The binder in this study covers a stretch of strands and loops on a PUA domain-containing protein. That surface is rich in arginine and lysine, whose long side chains offer a positive charge at the tip and a greasy stem to lean against.

The target sequence is: MGNRKLDLQKIRAIANYQFEHDVGGILFPDSVEVTYSKRTGRIRHIYYEGKLLATLRPRDGLFSLTVYGAKRLRMRLKPLRYRVVVEQGVEDFIRRGRSVFARHVVGVDVEIRPGNEVLVTSGEDALLAVGKAVLSGREMLAFKRGVAVKVRRGIGGEGV

The starting design, a 90-residue minibinder, is: MKIYTIEEIEEYIEDEIEQINKSKVMSIKEKIYEVAIYIKEDLPEIIEIEEASAYPSANGIYVYIKYDGKILEIELYNDKGKVKLKIEEI

Modelled complex:
Amino acid sequence: MGNRKLDLQKIRAIANYQFEHDVGGILFPDSVEVTYSKRTGRIRHIYYEGKLLATLRPRDGLFSLTVYGAKRLRMRLKPLRYRVVVEQGVEDFIRRGRSVFARHVVGVDVEIRPGNEVLVTSGEDALLAVGKAVLSGREMLAFKRGVAVKVRRGIGGEGV
Amino acid sequence: MKIYTIEEIEEYIEDEIEQINKSKVMSIKEKIYEVAIYIKEDLPEIIEIEEASAYPSANGIYVYIKYDGKILEIELYNDKGKVKLKIEEI
């Protein structure tokens, strides 16, 4: 069993480091439930109101977000922080969990680095998907082809 | 480098299923989807899975992984509102 107060402090600190200051408190309210890997004893899943918000990745110790977690992050982060904006013509594919190609990126937070957790959004900042950047933000604007974001979860719940 | 048995791989997935099944508000479809993502995206960081693919079915998802020269079929399915697992070498 972990120490709940220490665990909450820890996950909030990681979120603040991964994204920006004061993200941790919004992403992980006091009532979140933290669970642990049986095999390693390390923090694994964070739930809010019974729904999975985030998982702690074993290799880099940073969060992967569910759509529910991404919606909460989006509430705190002003556009374009951690956004990859896609053209209207591909929005339905992205909602269904298809990855984002660089040619379809029409706006981006240029400070995104490869490996960052990112929010894929419409031009109106509607959340479409969450995933991992393959290209930096600057490369997404510069490149005509290749995968820009490997989408992990679209808001439509398909795309495994 | 450790080579995991099918039973050990199954135990990793069952641990994830146990945690996911605790949710009283997630739908069975959402739960199955999250376990499939775990197998495709997170499990390879723990064991050396060579390839992973997933295919929807009427009652769940089939995930195929290539590991240690073998192809494992992992069925994630709805059993009375709970995610269940069946794994076998094909």

All structures and binding changes here come from computer modelling, not from measurement. Each variant mutates the current lead, the best binder design so far, and is compared with it. The first lead is the starting design, which the model cannot place on the target with confidence.

What does D15L+E34A+A36T do to the binder's two helices?

Prediction: The variant is a poorer predicted binder, and is set aside. It removes an acid from each helix and enlarges an alanine in the second. Losing negative charge may be unhelpful against such a basic surface, but neither design has a reliable pose to check that against.

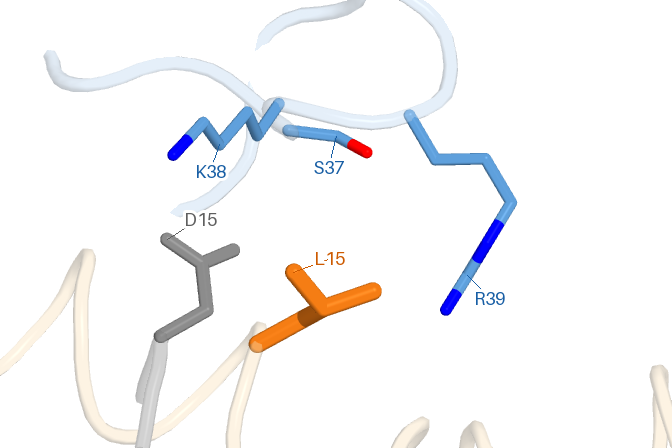
D15L near target Ser37, Lys38 and Arg39, with the old side chain in gray, the new one in orange and target residues in blue. The close-ups each come from a single predicted structure, whose polar contacts are dashed; the text goes by what most predictions agree on, which may be fewer bonds.

How does I20V+M26T+E45Y fare?

Prediction: Predicted binding stays about level. The mutations shorten side chains in the first helix and the loop after it, and swap an acid for an aromatic ring in the second helix. The binder's placement remains uncertain, and the starting design keeps the lead.

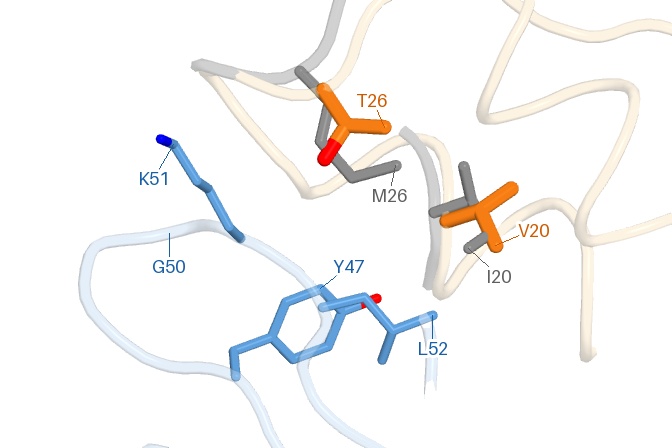
M26T and I20V, with target Tyr47, Gly50, Lys51 and Leu52.

What about E16D+I37Y, one mutation in each helix?

Prediction: This pair is predicted to destabilize the complex, so it is dropped. Binder position 16 keeps its charge but loses reach, while position 37 gains bulk. With no trustworthy pose, contacts cannot explain the loss.

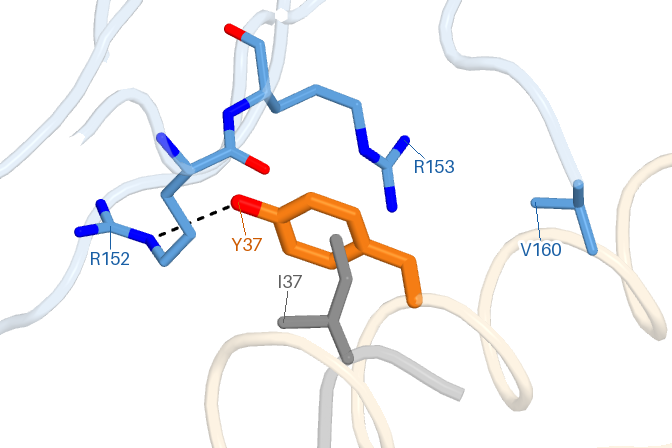
I37Y, with target Arg152, Arg153 and Val160.

Does D15E+M26L+K40E change the picture?

Prediction: The variant is predicted to bind more weakly, and the lead stands. It lengthens an acid in the first helix, replaces a loop methionine and reverses a charge in the second helix, still without a dependable pose. Extra negative charge alone does not appear to be enough.

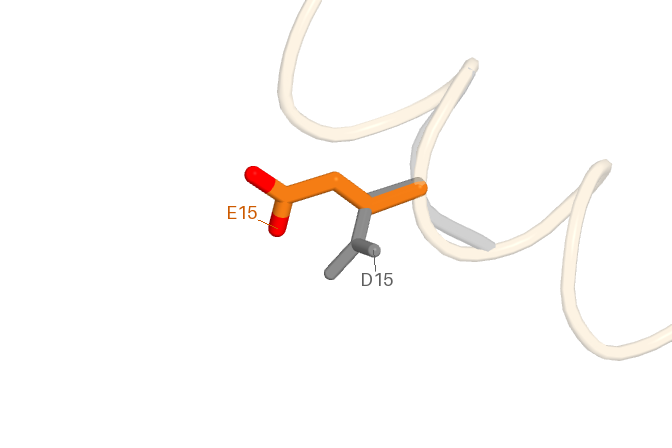
D15E, with the old binder laid onto the new pose and no target residue close enough to draw.

What happens with A54L+I61V in the binder's strands?

Prediction: There is no real change in predicted binding. The new Leu54 rests against target Val160, a natural hydrophobic pairing, while binder Val61 has no lasting contact with the target. Neither mutation is kept.

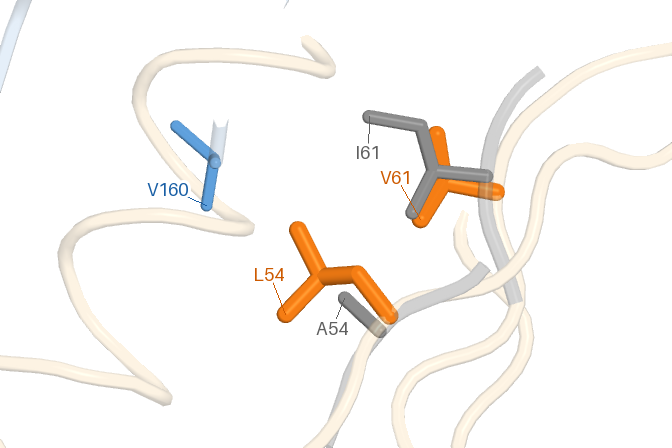
A54L and I61V, with target Val160.

How does the binder respond to E18K+E45Q?

Prediction: The variant is predicted to bind about as well as the starting design, which stays in front. One helical glutamate turns positive and another neutral, but the model still cannot settle on how the proteins meet, so this says little about either position.

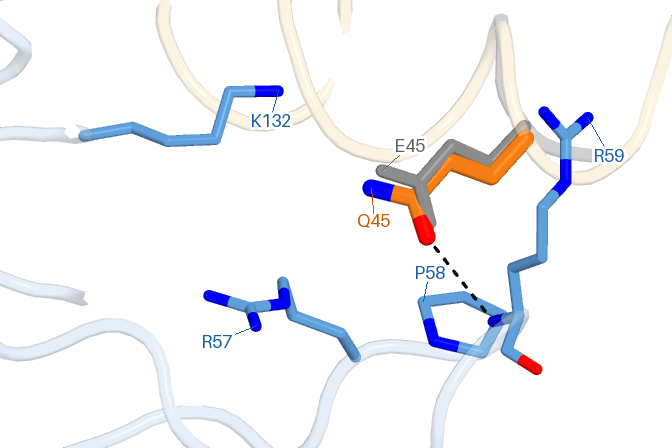
E45Q, with target Arg57, Pro58, Arg59 and Lys132.

What does S23G+V25N do in the loop between the helices?

Prediction: It is predicted to bind far more tightly, and becomes the current lead. The binder now has a defined pose. Its Asn25 hydrogen bonds to the backbone of target Glu49, makes a backbone-to-backbone bond with Gly50, and lies against Gly50 and Lys51. Binder Gly23 only grazes target Tyr47 and Gly50.

Asparagine has a polar amide that valine lacks, and both glycine and asparagine tolerate backbone angles that other residues resist. Together they may let the loop fit against the target's own turn, though their separate shares are unknown.

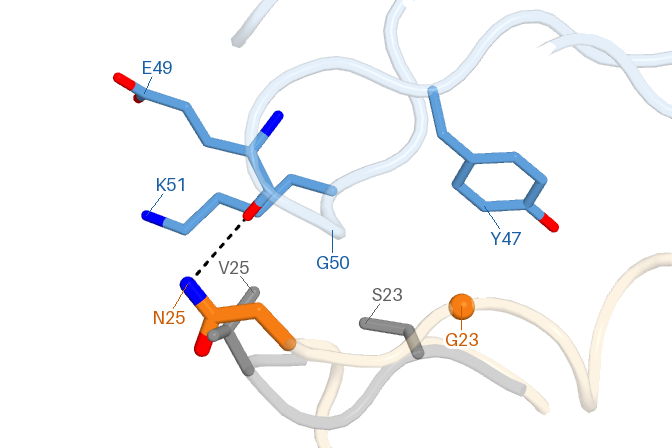
V25N and S23G, with target Tyr47, Glu49, Gly50 and Lys51.

Where does E18W+K22A+E45R take this design?

Prediction: The variant is a much poorer predicted binder, and is discarded. In the current lead, binder Glu18 forms a salt bridge with target Lys38, binder Lys22 leans on target Thr35, and binder Glu45 pairs with target Arg59. After mutation, the confident pose is gone.

Losing those salt bridges and putting an arginine opposite an arginine is a plausible cause, although no single mutation can be blamed. Positions 18 and 45 also lost their acids in E18K+E45Q with little effect, perhaps because there was then no settled interface to disrupt.

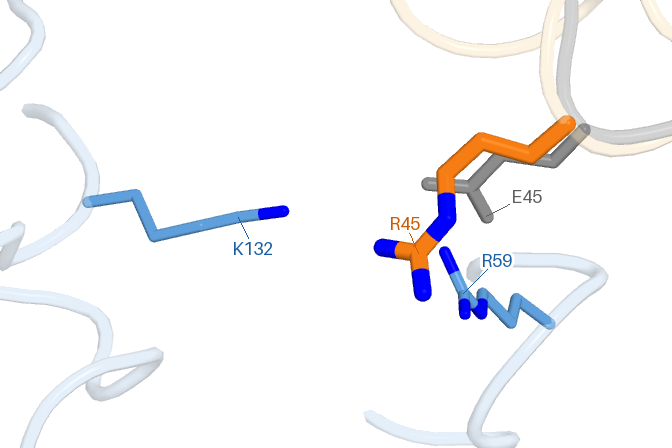
E45R, with the variant laid onto the earlier design's pose and target Arg59 and Lys132 drawn.

What comes of Y38E+A54W?

Prediction: The complex is predicted to be about as stable as before, so the lead is unchanged. In the second helix, binder Tyr38 lies against target Arg44, whereas Glu38 forms a salt bridge with it and hydrogen bonds to target His45. In the strand, binder Trp54 loses the contact that alanine had with target Val160.

Elsewhere, binder Glu16 and Gln19 gain packing while Tyr12, Ile20 and Tyr33 give up contacts. The gains and losses may simply cancel.

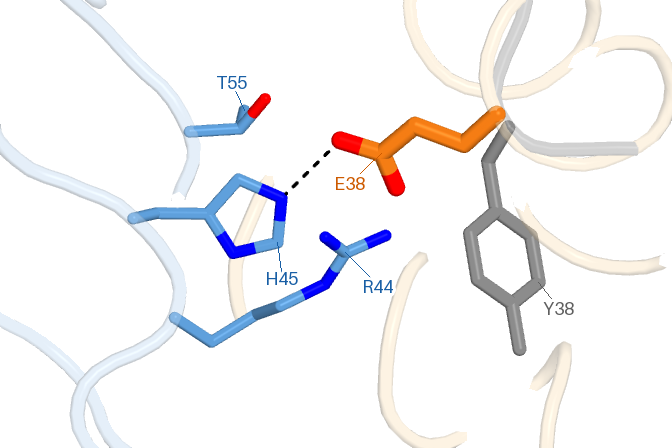
Y38E, with target Arg44, His45 and Thr55.

What is the effect of Y12L+Y33N+L85Q?

Prediction: These mutations are predicted to stabilize the complex, and all are carried forward. Binder Leu12, in the first helix, sits against target Arg39 just as tyrosine did. In the second helix, binder Tyr33 had hydrogen bonded to the backbone of target Arg152 and Gly159, while Asn33 merely brushes the target loop from Gly157 to Val160. Strand position 85 makes no steady contact either way.

Meanwhile, binder Glu45 trades its salt bridge with target Arg59 for a hydrogen bond to that residue's backbone and packing on Pro58. These contacts do not readily explain the gain.

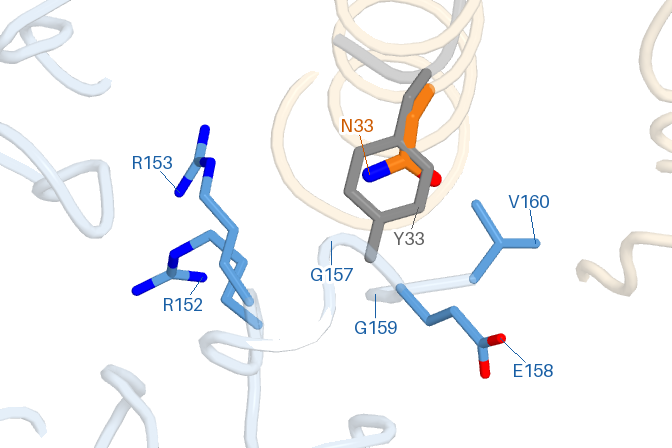
Y33N, with target Arg152, Arg153 and the loop from Gly157 to Val160.

What follows from N25V+N33Y, which restores two starting residues?

Prediction: The variant is predicted to bind more weakly, and both asparagines stay. Binder Val25 keeps the backbone bond to target Gly50 and the packing on Gly50 and Lys51, but loses the hydrogen bond to Glu49. Binder Tyr33 regains its bonds to the backbone of target Arg152 and Gly159.

The missing amide at position 25 could be the cost, or tyrosine may suit position 33 poorly despite its contacts. Both readings agree with the earlier variants.

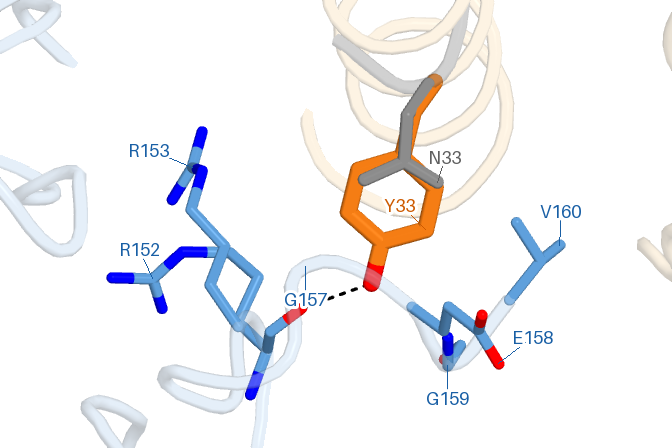
N33Y, with target Arg152, Arg153, Gly159 and Val160.

How does L12M+E16D+S53E compare?

Prediction: Predicted affinity is essentially unchanged, and the lead holds. Binder Met12 takes over leucine's packing on target Arg39. The shorter Asp16 preserves the binder's salt bridge to target Arg44 and hydrogen bond to His45, but no longer packs on the histidine. Strand position 53 remains without steady contact.

New contacts from binder Asp15 to target Ser37 and Arg39, and from binder Glu41 to target Lys150, bring no net gain.

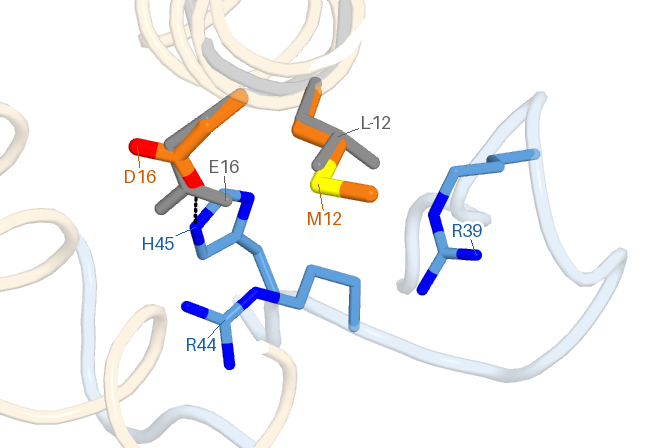
E16D and L12M, with target Arg39, Arg44 and His45.

What does Y38F+I39L+E45D do in the second helix?

Prediction: The variant is a better predicted binder and takes over as the current lead. Binder Asp45 forms a salt bridge with target Arg59, in place of glutamate's backbone hydrogen bond and contact with Pro58. Binder Phe38, lacking tyrosine's hydroxyl, only skims target Arg44.

Binder position 39 has no steady target contact before or after, though leucine generally suits a helix better than isoleucine. Either the salt bridge or a steadier helix might contribute.

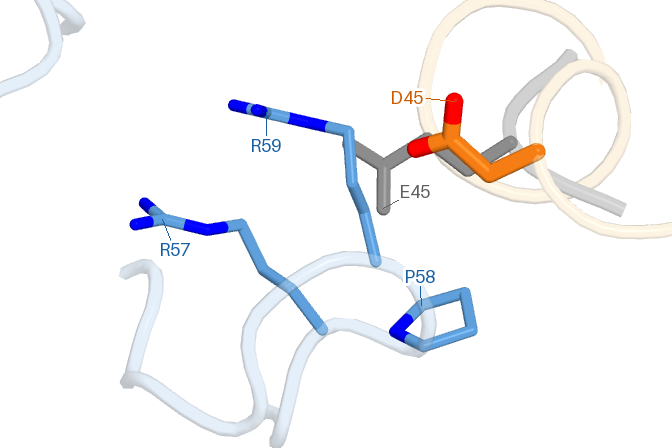
E45D, with target Arg57, Pro58 and Arg59.

And how does L12F+D45E+D68N fare?

Prediction: The variant is predicted to bind about equally well, and is not adopted. Binder Phe12 also packs on target Arg39, and loop position 68 makes no persistent contact. Binder Glu45 returns to target Pro58 and the backbone of Arg59, giving up the salt bridge. Unless the other mutations compensate, either acid serves here, which casts doubt on that bridge as the source of the previous gain.

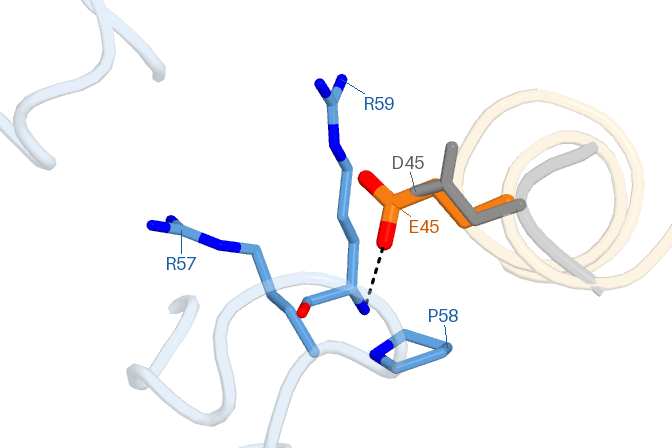
D45E, with target Arg57, Pro58 and Arg59.

What happens with A36S+F38Y+E41D, all in the second helix?

Prediction: Predicted binding holds steady, so the lead is retained. Binder Ser36 loses alanine's contact with target Val160, and binder Tyr38 settles back against target Arg44. Binder Asp41 keeps the salt bridge to target Lys150 and adds one to Arg152. Once again, an extra charge pair comes with no overall benefit.

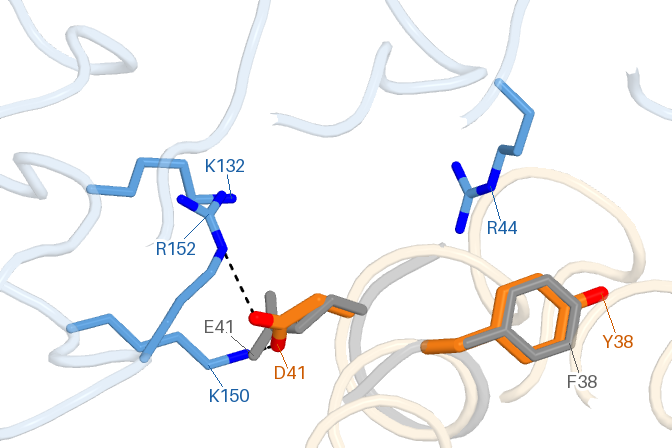
E41D and F38Y, with target Arg44, Lys132, Lys150 and Arg152.

The best design overall carries Y12L+S23G+V25N+Y33N+Y38F+I39L+E45D+L85Q. It has a confidently modelled interface and is predicted to bind far more tightly than the start.

Its sequence is: MKIYTIEEIEELIEDEIEQINKGKNMSIKEKINEVAIFLKEDLPDIIEIEEASAYPSANGIYVYIKYDGKILEIELYNDKGKVKQKIEEI

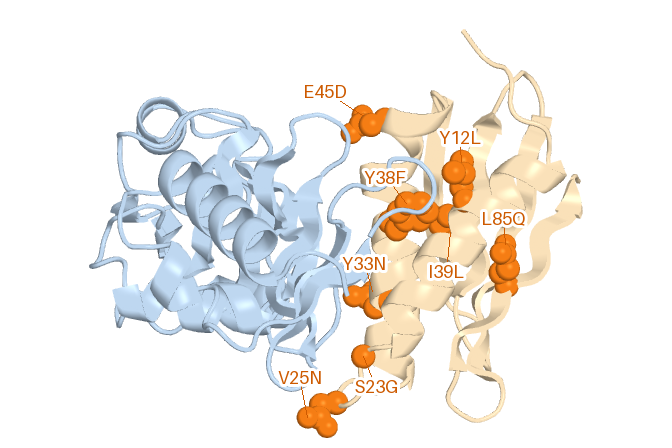
The whole final complex, with the target in pale blue, the binder in pale orange and side chains that differ from the start as orange spheres.

For this target, the predictions favor a binder loop that meets the backbone at target Glu49 and Gly50. Glycine at binder position 23 and asparagine at 25 together give the large predicted gain. Beside them, binder Lys24 also bonds to the Gly50 backbone, and binder Met26 packs on target Leu52.

Along the helices, they favor acids facing the target's positive charges: binder Glu16 and Asp42 at Arg44, Glu18 at Lys38, Glu34 at Arg153, Glu41 at Lys150 and Asp45 at Arg59. Aspartate and glutamate both appear workable at positions 16, 41 and 45 once the pose is established. Binder Gln19 adds a polar link to target Thr35, Tyr36 and Tyr47.

Hydrophobic side chains fill in between. Binder position 12 accepts leucine, methionine or phenylalanine against target Arg39, while binder Ile20, Ala36, Ile37 and Ile46 cover target His45, Val160, Arg152 and Pro58, respectively.

The predictions argue against stripping the acids at binder positions 18 and 45, especially with arginine facing target Arg59, and against pairing valine at 25 with tyrosine at 33. Those warnings come from combined mutations, so they apply most firmly to the combinations.